Editing a nanobody against PurS

The target is the phosphoribosylformylglycinamidine synthase subunit PurS from an unclassified Candidatus Margulisiibacteriota: MIFHVKVYVSIKESVLDPQGKTVNEALHHLGYPTVSKTRIGKYITFDIDSNSQLAAEAQIKEVCEKVLTNPIIETFTYDLSADA

The starting nanobody, numbered sequentially like the target, is: QVQLVESGGGVVQTGDSLMLSCTVSGHISSINYLGWFRQTPRKQREFVAAISKDELVRIYGNSVKGRFTVSRDNAKNMVYLRMNSLKPEDTAVYFCAVDEGKSGDALLEEDYNYWGQGTQVTVSS

Every structure and binding effect described here is predicted by computation rather than measured.

The first variant changes E to K at position 55 and L to Y at position 56, both in the binder's CDR2, and is predicted to bind much more weakly. Originally, E55 only grazes target T77, while L56 rests against target F76 and Y78 and forms a backbone hydrogen bond with Y78. The variant cannot be placed reliably on the target, so the separate effects of charge reversal and added bulk are unclear. The starting sequence remains the working design.

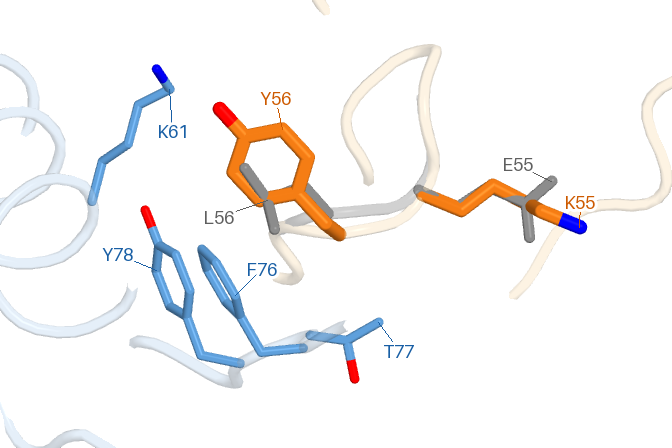
The edits E55K and L56Y near target K61, F76, T77 and Y78, with old side chains gray, new ones orange and target residues blue. Throughout, dashed lines are the polar contacts of just the one model drawn; a bond that most other predictions lack is treated as absent in the text.

Changing L to E at position 107, in CDR3, leaves predicted binding about the same. Either side chain only brushes Q53 on the target's helix, which may explain why an added charge matters so little. The edit is not kept.

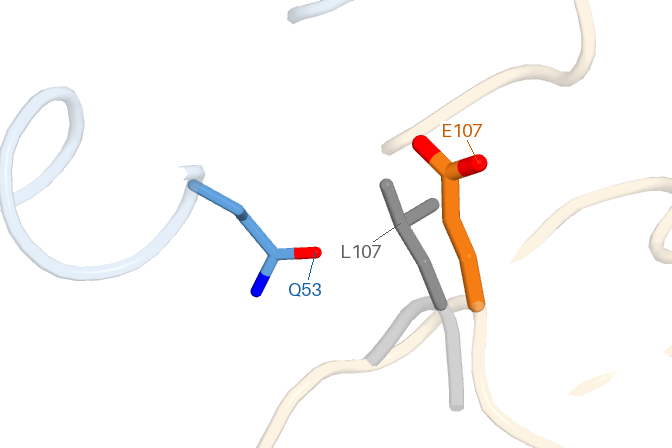
The edit L107E beside target Q53.

With L to Y at position 56 alone, the modelled interface deteriorates. The backbone bond to target Y78 survives, but the side chain no longer nestles against F76 and Y78, suggesting that these rings accommodate a compact aliphatic group better than another ring. The decline is smaller than in the first variant, so the lysine at 55 probably added harm there. L56 stays.

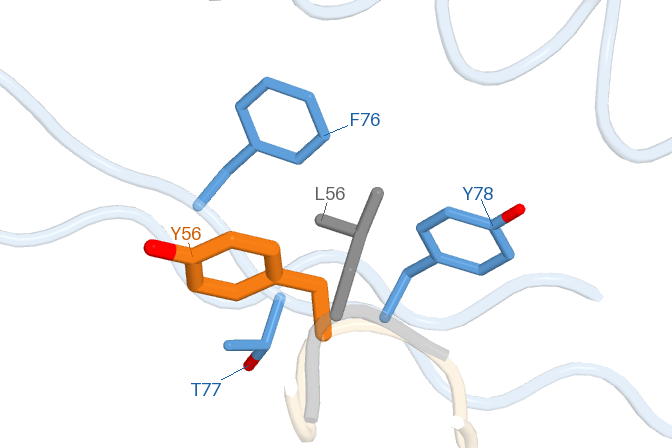
The edit L56Y with target F76, T77 and Y78.

The next variant combines Y to F at position 33, in CDR1, with V to Q at position 57, in CDR2, and its predicted effect is strongly negative. In the working design, Y33 lies against the target's helical E57 and hydrogen-bonds to it, while binder V57 leans on target Y78. Phenylalanine lacks the hydroxyl for that bond, and glutamine puts a polar group in place of a hydrophobic one. Either could be responsible, but no dependable pose emerges, and both edits are dropped.

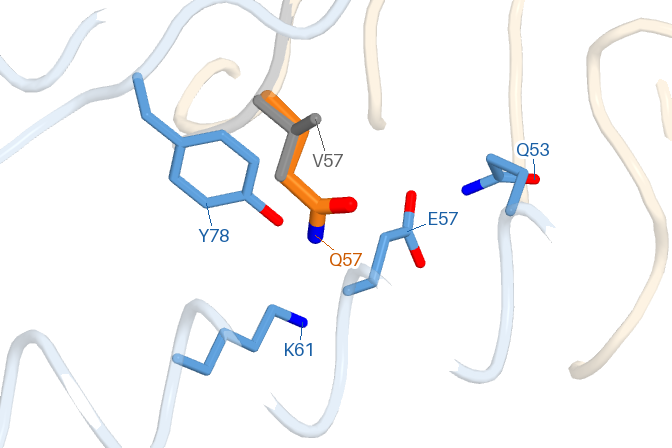
The edit V57Q with target Q53, E57, K61 and Y78.

A variant with R to K at position 58, in CDR2, is predicted to bind far more weakly. R58 hydrogen-bonds to target T77 and lies along D79, forming a salt bridge with it, while its backbone pairs with Y78 and L80 in the target's strand. Lysine preserves only the backbone pairing. Binder L56 also loses its packing with Y78, although L107 settles against Q53. Positive charge alone seems insufficient, perhaps because lysine lacks the reach and broad hydrogen-bonding head of arginine. R58 is retained.

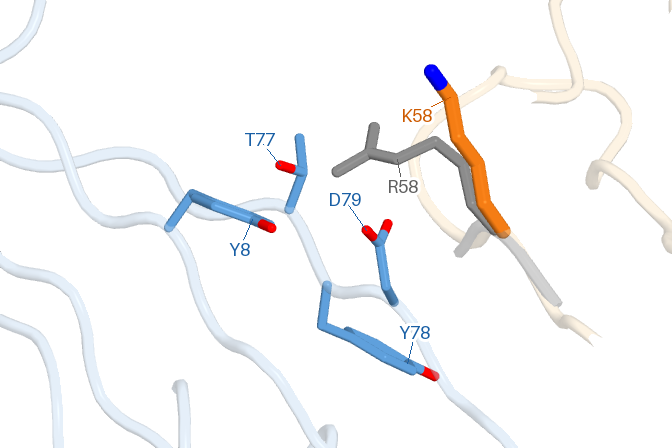
The edit R58K with target Y8, T77, Y78 and D79.

When L changes to I at position 56, the modelled interface improves. Isoleucine touches the same target rings, F76 and Y78, and keeps the backbone bond, so the contacts do not explain the gain. Its branching near the backbone generally favors an extended conformation, which may suit pairing with a strand. This variant becomes the working design.

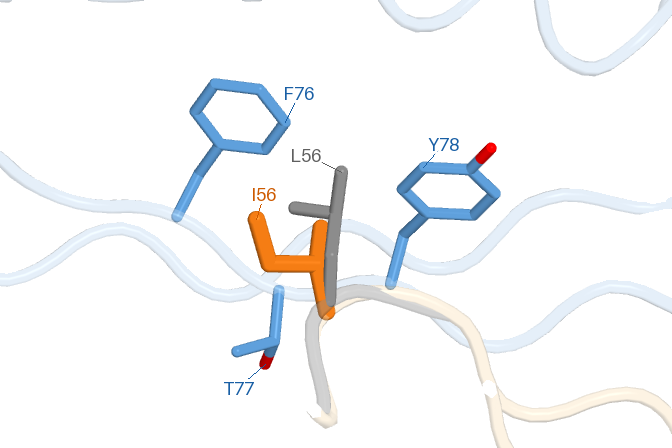
The edit L56I with target F76, T77 and Y78.

For R to M at position 58, the predicted effect is strongly negative. Methionine, like lysine, maintains the backbone bonds to target Y78 and L80 but gives up the side-chain contacts with T77 and D79. A long, uncharged chain apparently cannot stand in for arginine, and the edit is discarded.

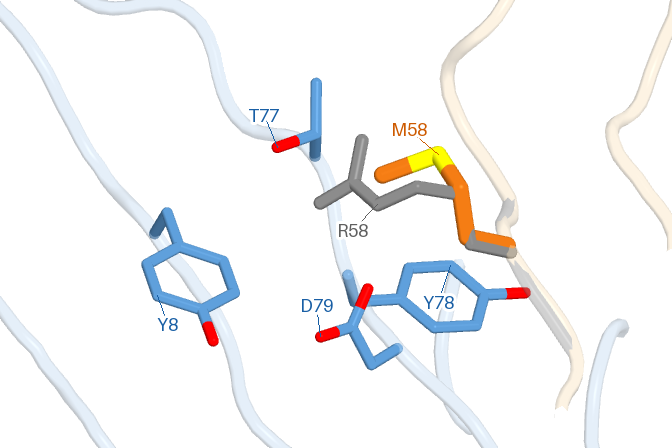
The edit R58M with target Y8, T77, Y78 and D79.

Changing R to I at position 58 makes the modelled interface deteriorate sharply. No reliable pose is found. Isoleucine can offer neither the hydrogen bond to target T77 nor the salt bridge to D79, a likely reason for the decline. The working design is unchanged.

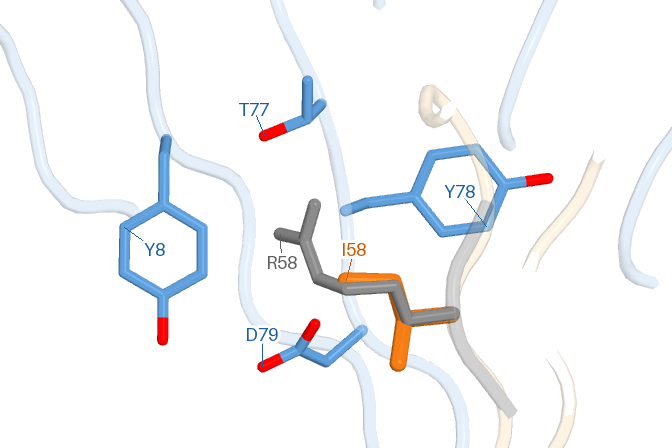
The edit R58I with target Y8, T77, Y78 and D79.

A variant carrying D to E at position 105 and N to D at position 113, both in CDR3, is predicted to bind more tightly. Where D105 scarcely reaches target Q53, E105 hydrogen-bonds to S52 and to the backbone of Q53 and L54, and also lies against L54. The extra methylene plausibly brings the carboxylate to the start of the helix, where exposed backbone amides welcome a negative charge. Position 113 has no lasting target contact in either form. This points to E105 as the source of the gain, though the edits are not tested separately. Both enter the working design.

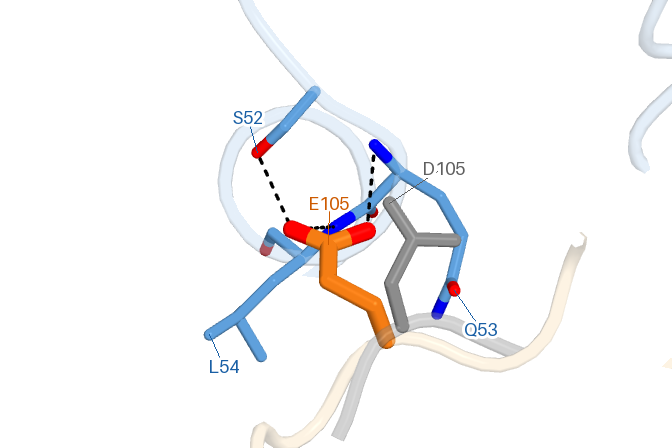
The edit D105E with target S52, Q53 and L54.

With V to S at position 57 and G to A at position 104, in CDR3, the predicted effect is negative. Binder S57 still touches target Y78 and adds a hydrogen bond to target E57, while A104 rests on L54, which glycine only skims. Binder Y33 gains a bond to Q53 but loses its packing with E57, and E105 loses its bonds to S52 and the Q53 backbone. The new contacts seem not to repay those displaced, and neither edit is kept.

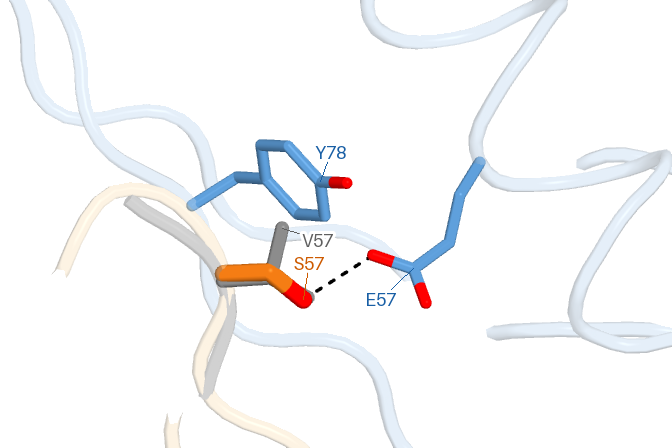
The edit V57S with target E57 and Y78.

Pairing G to L at position 104 with E to M at position 105 gives a variant predicted to bind much more weakly. L104 meets target L54, but M105, lacking a carboxylate, holds none of glutamate's contacts at the start of the helix. Binder Y33 no longer sits against target E57, and binder I59 and A106 lose their contacts with Q53, although binder N62 gains a bond to the backbone of target A82. Lost polar anchoring, added bulk or both may loosen the hold on the helix. The pair is set aside.

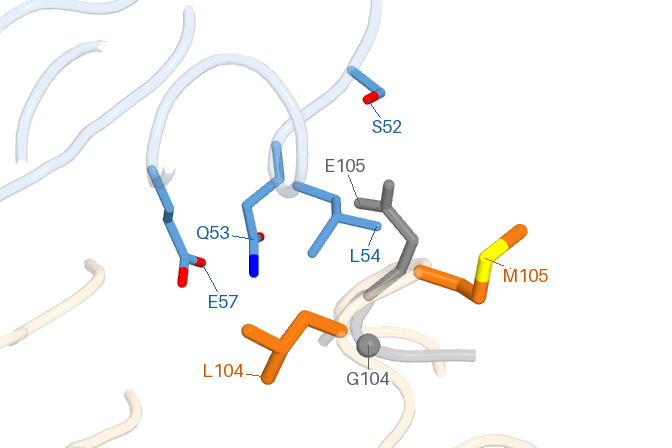
The edits G104L and E105M with target S52, Q53, L54 and E57.

The modelled interface deteriorates greatly with Y to W at position 33 and R to L at position 58. The complex has no trustworthy arrangement. Tryptophan replaces the hydroxyl-bearing ring that engages target E57, and leucine cannot make polar bonds to T77 or D79. Given the single edits at 58, losing arginine could be enough, so tryptophan's own effect is unknown. Neither edit is adopted.

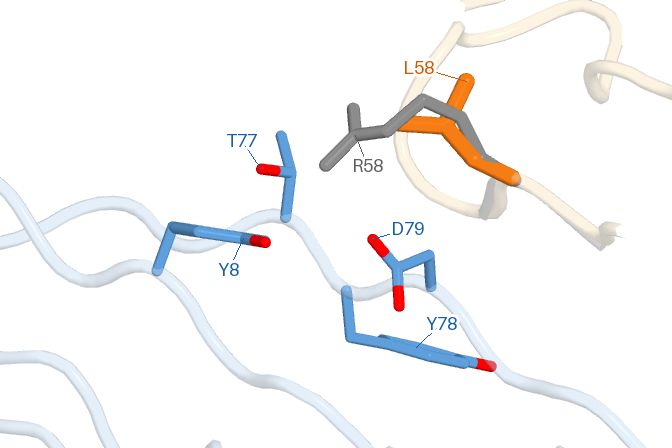
The edit R58L with target Y8, T77, Y78 and D79.

A variant with I to V at position 56 and G to K at position 104 is predicted to bind more weakly. Valine retains the contacts with target F76 and Y78, and lysine, like glycine, hardly engages Q53 and L54. Binder L107, which rests against Q53 in the working design, loses that contact. Valine may cover the rings less fully, or lysine may disturb the loop, but the contacts do not settle which. I56 and G104 remain.

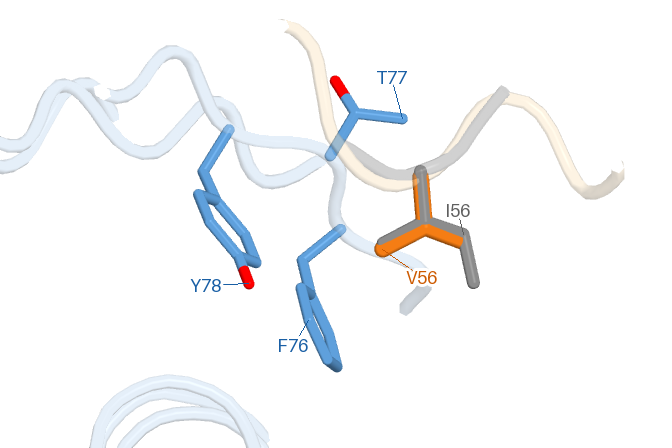
The edit I56V with target F76, T77 and Y78.

For L to M at position 107, the predicted effect is neutral. Leucine's packing with target Q53 gives way to a hydrogen bond from the binder's backbone, and binder G104 forms another to Q53. Meanwhile E105 loses its bonds to the helix backbone and its contact with L54. These changes appear to offset each other, and the edit is not carried forward.

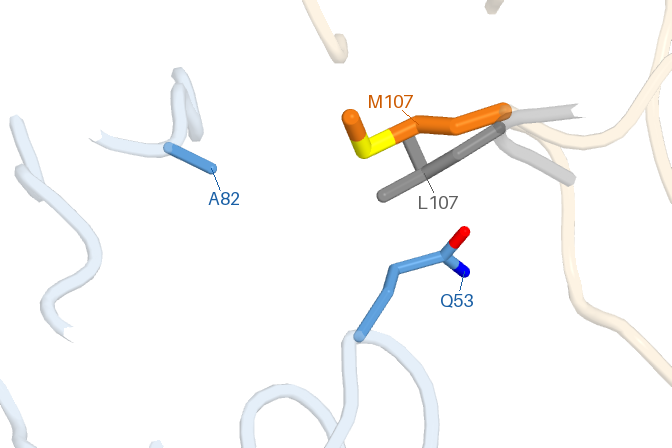
The edit L107M with target Q53 and A82.

Changing E to Y at position 100, in CDR3, leaves the modelled interface about as good as before. Neither residue makes sustained contact with the target, and binder V57 takes over from Y33 in lying against target E57. The working design keeps E100.

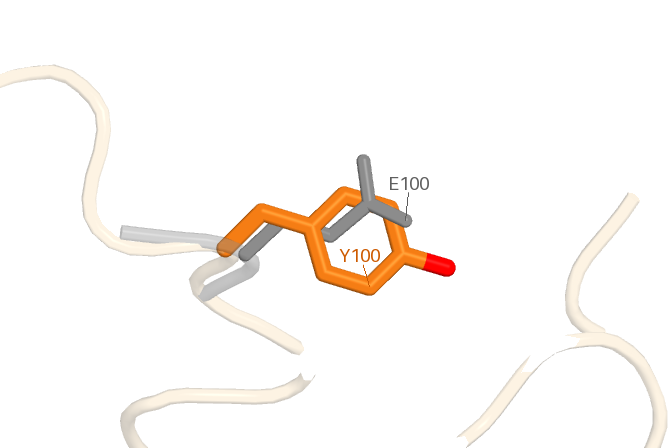
The edit E100Y, with no target residue close enough to be drawn.

With Y to W at position 33 and R to I at position 58, the variant is predicted to bind far more weakly. No convincing pose forms, as with isoleucine at 58 alone. Tryptophan evidently does not make up for the missing arginine contacts with target T77 and D79, and both edits are dropped.

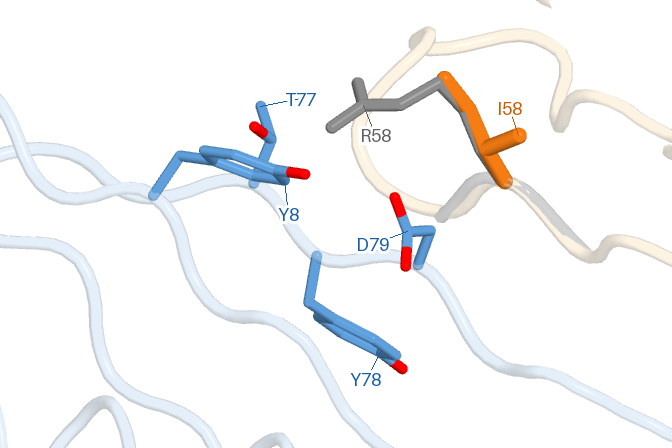
The edit R58I with target Y8, T77, Y78 and D79.

The best design overall carries L to I at position 56, D to E at position 105 and N to D at position 113. It is predicted to bind much more tightly than the starting nanobody, with moderate confidence in the modelled interface.

Its sequence is: QVQLVESGGGVVQTGDSLMLSCTVSGHISSINYLGWFRQTPRKQREFVAAISKDEIVRIYGNSVKGRFTVSRDNAKNMVYLRMNSLKPEDTAVYFCAVDEGKSGEALLEEDYDYWGQGTQVTVSS

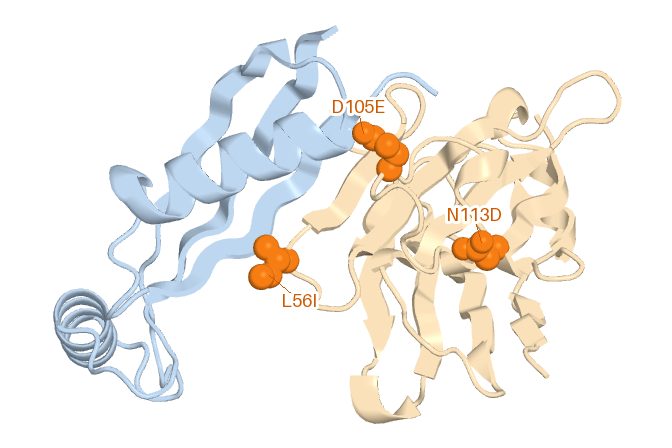
The final complex, with the target pale blue, the binder pale orange and side chains that differ from the start as orange spheres.

The predictions favor a binder that pairs its backbone with the target's strand at Y78 and L80 while also holding the start of the helix. The clearest requirement is arginine at binder position 58, facing target T77 and D79; lysine and hydrophobic replacements are best avoided. Position 56 favors a medium-sized aliphatic side chain against target F76 and Y78, with isoleucine preferred to leucine and tyrosine disfavored. Binder I59, Y60 and K65 extend the contact along the strand, though they are never varied.

At the helix, the predictions favor glutamate at binder position 105, reaching target S52 to L54. On evidence from paired edits only, it seems prudent to keep the binder's Y33 for target E57, V57 for target Y78 and glycine at 104, and to avoid lysine at 55. Binder positions 100 and 107 tolerate the replacements tried, with no predicted gain.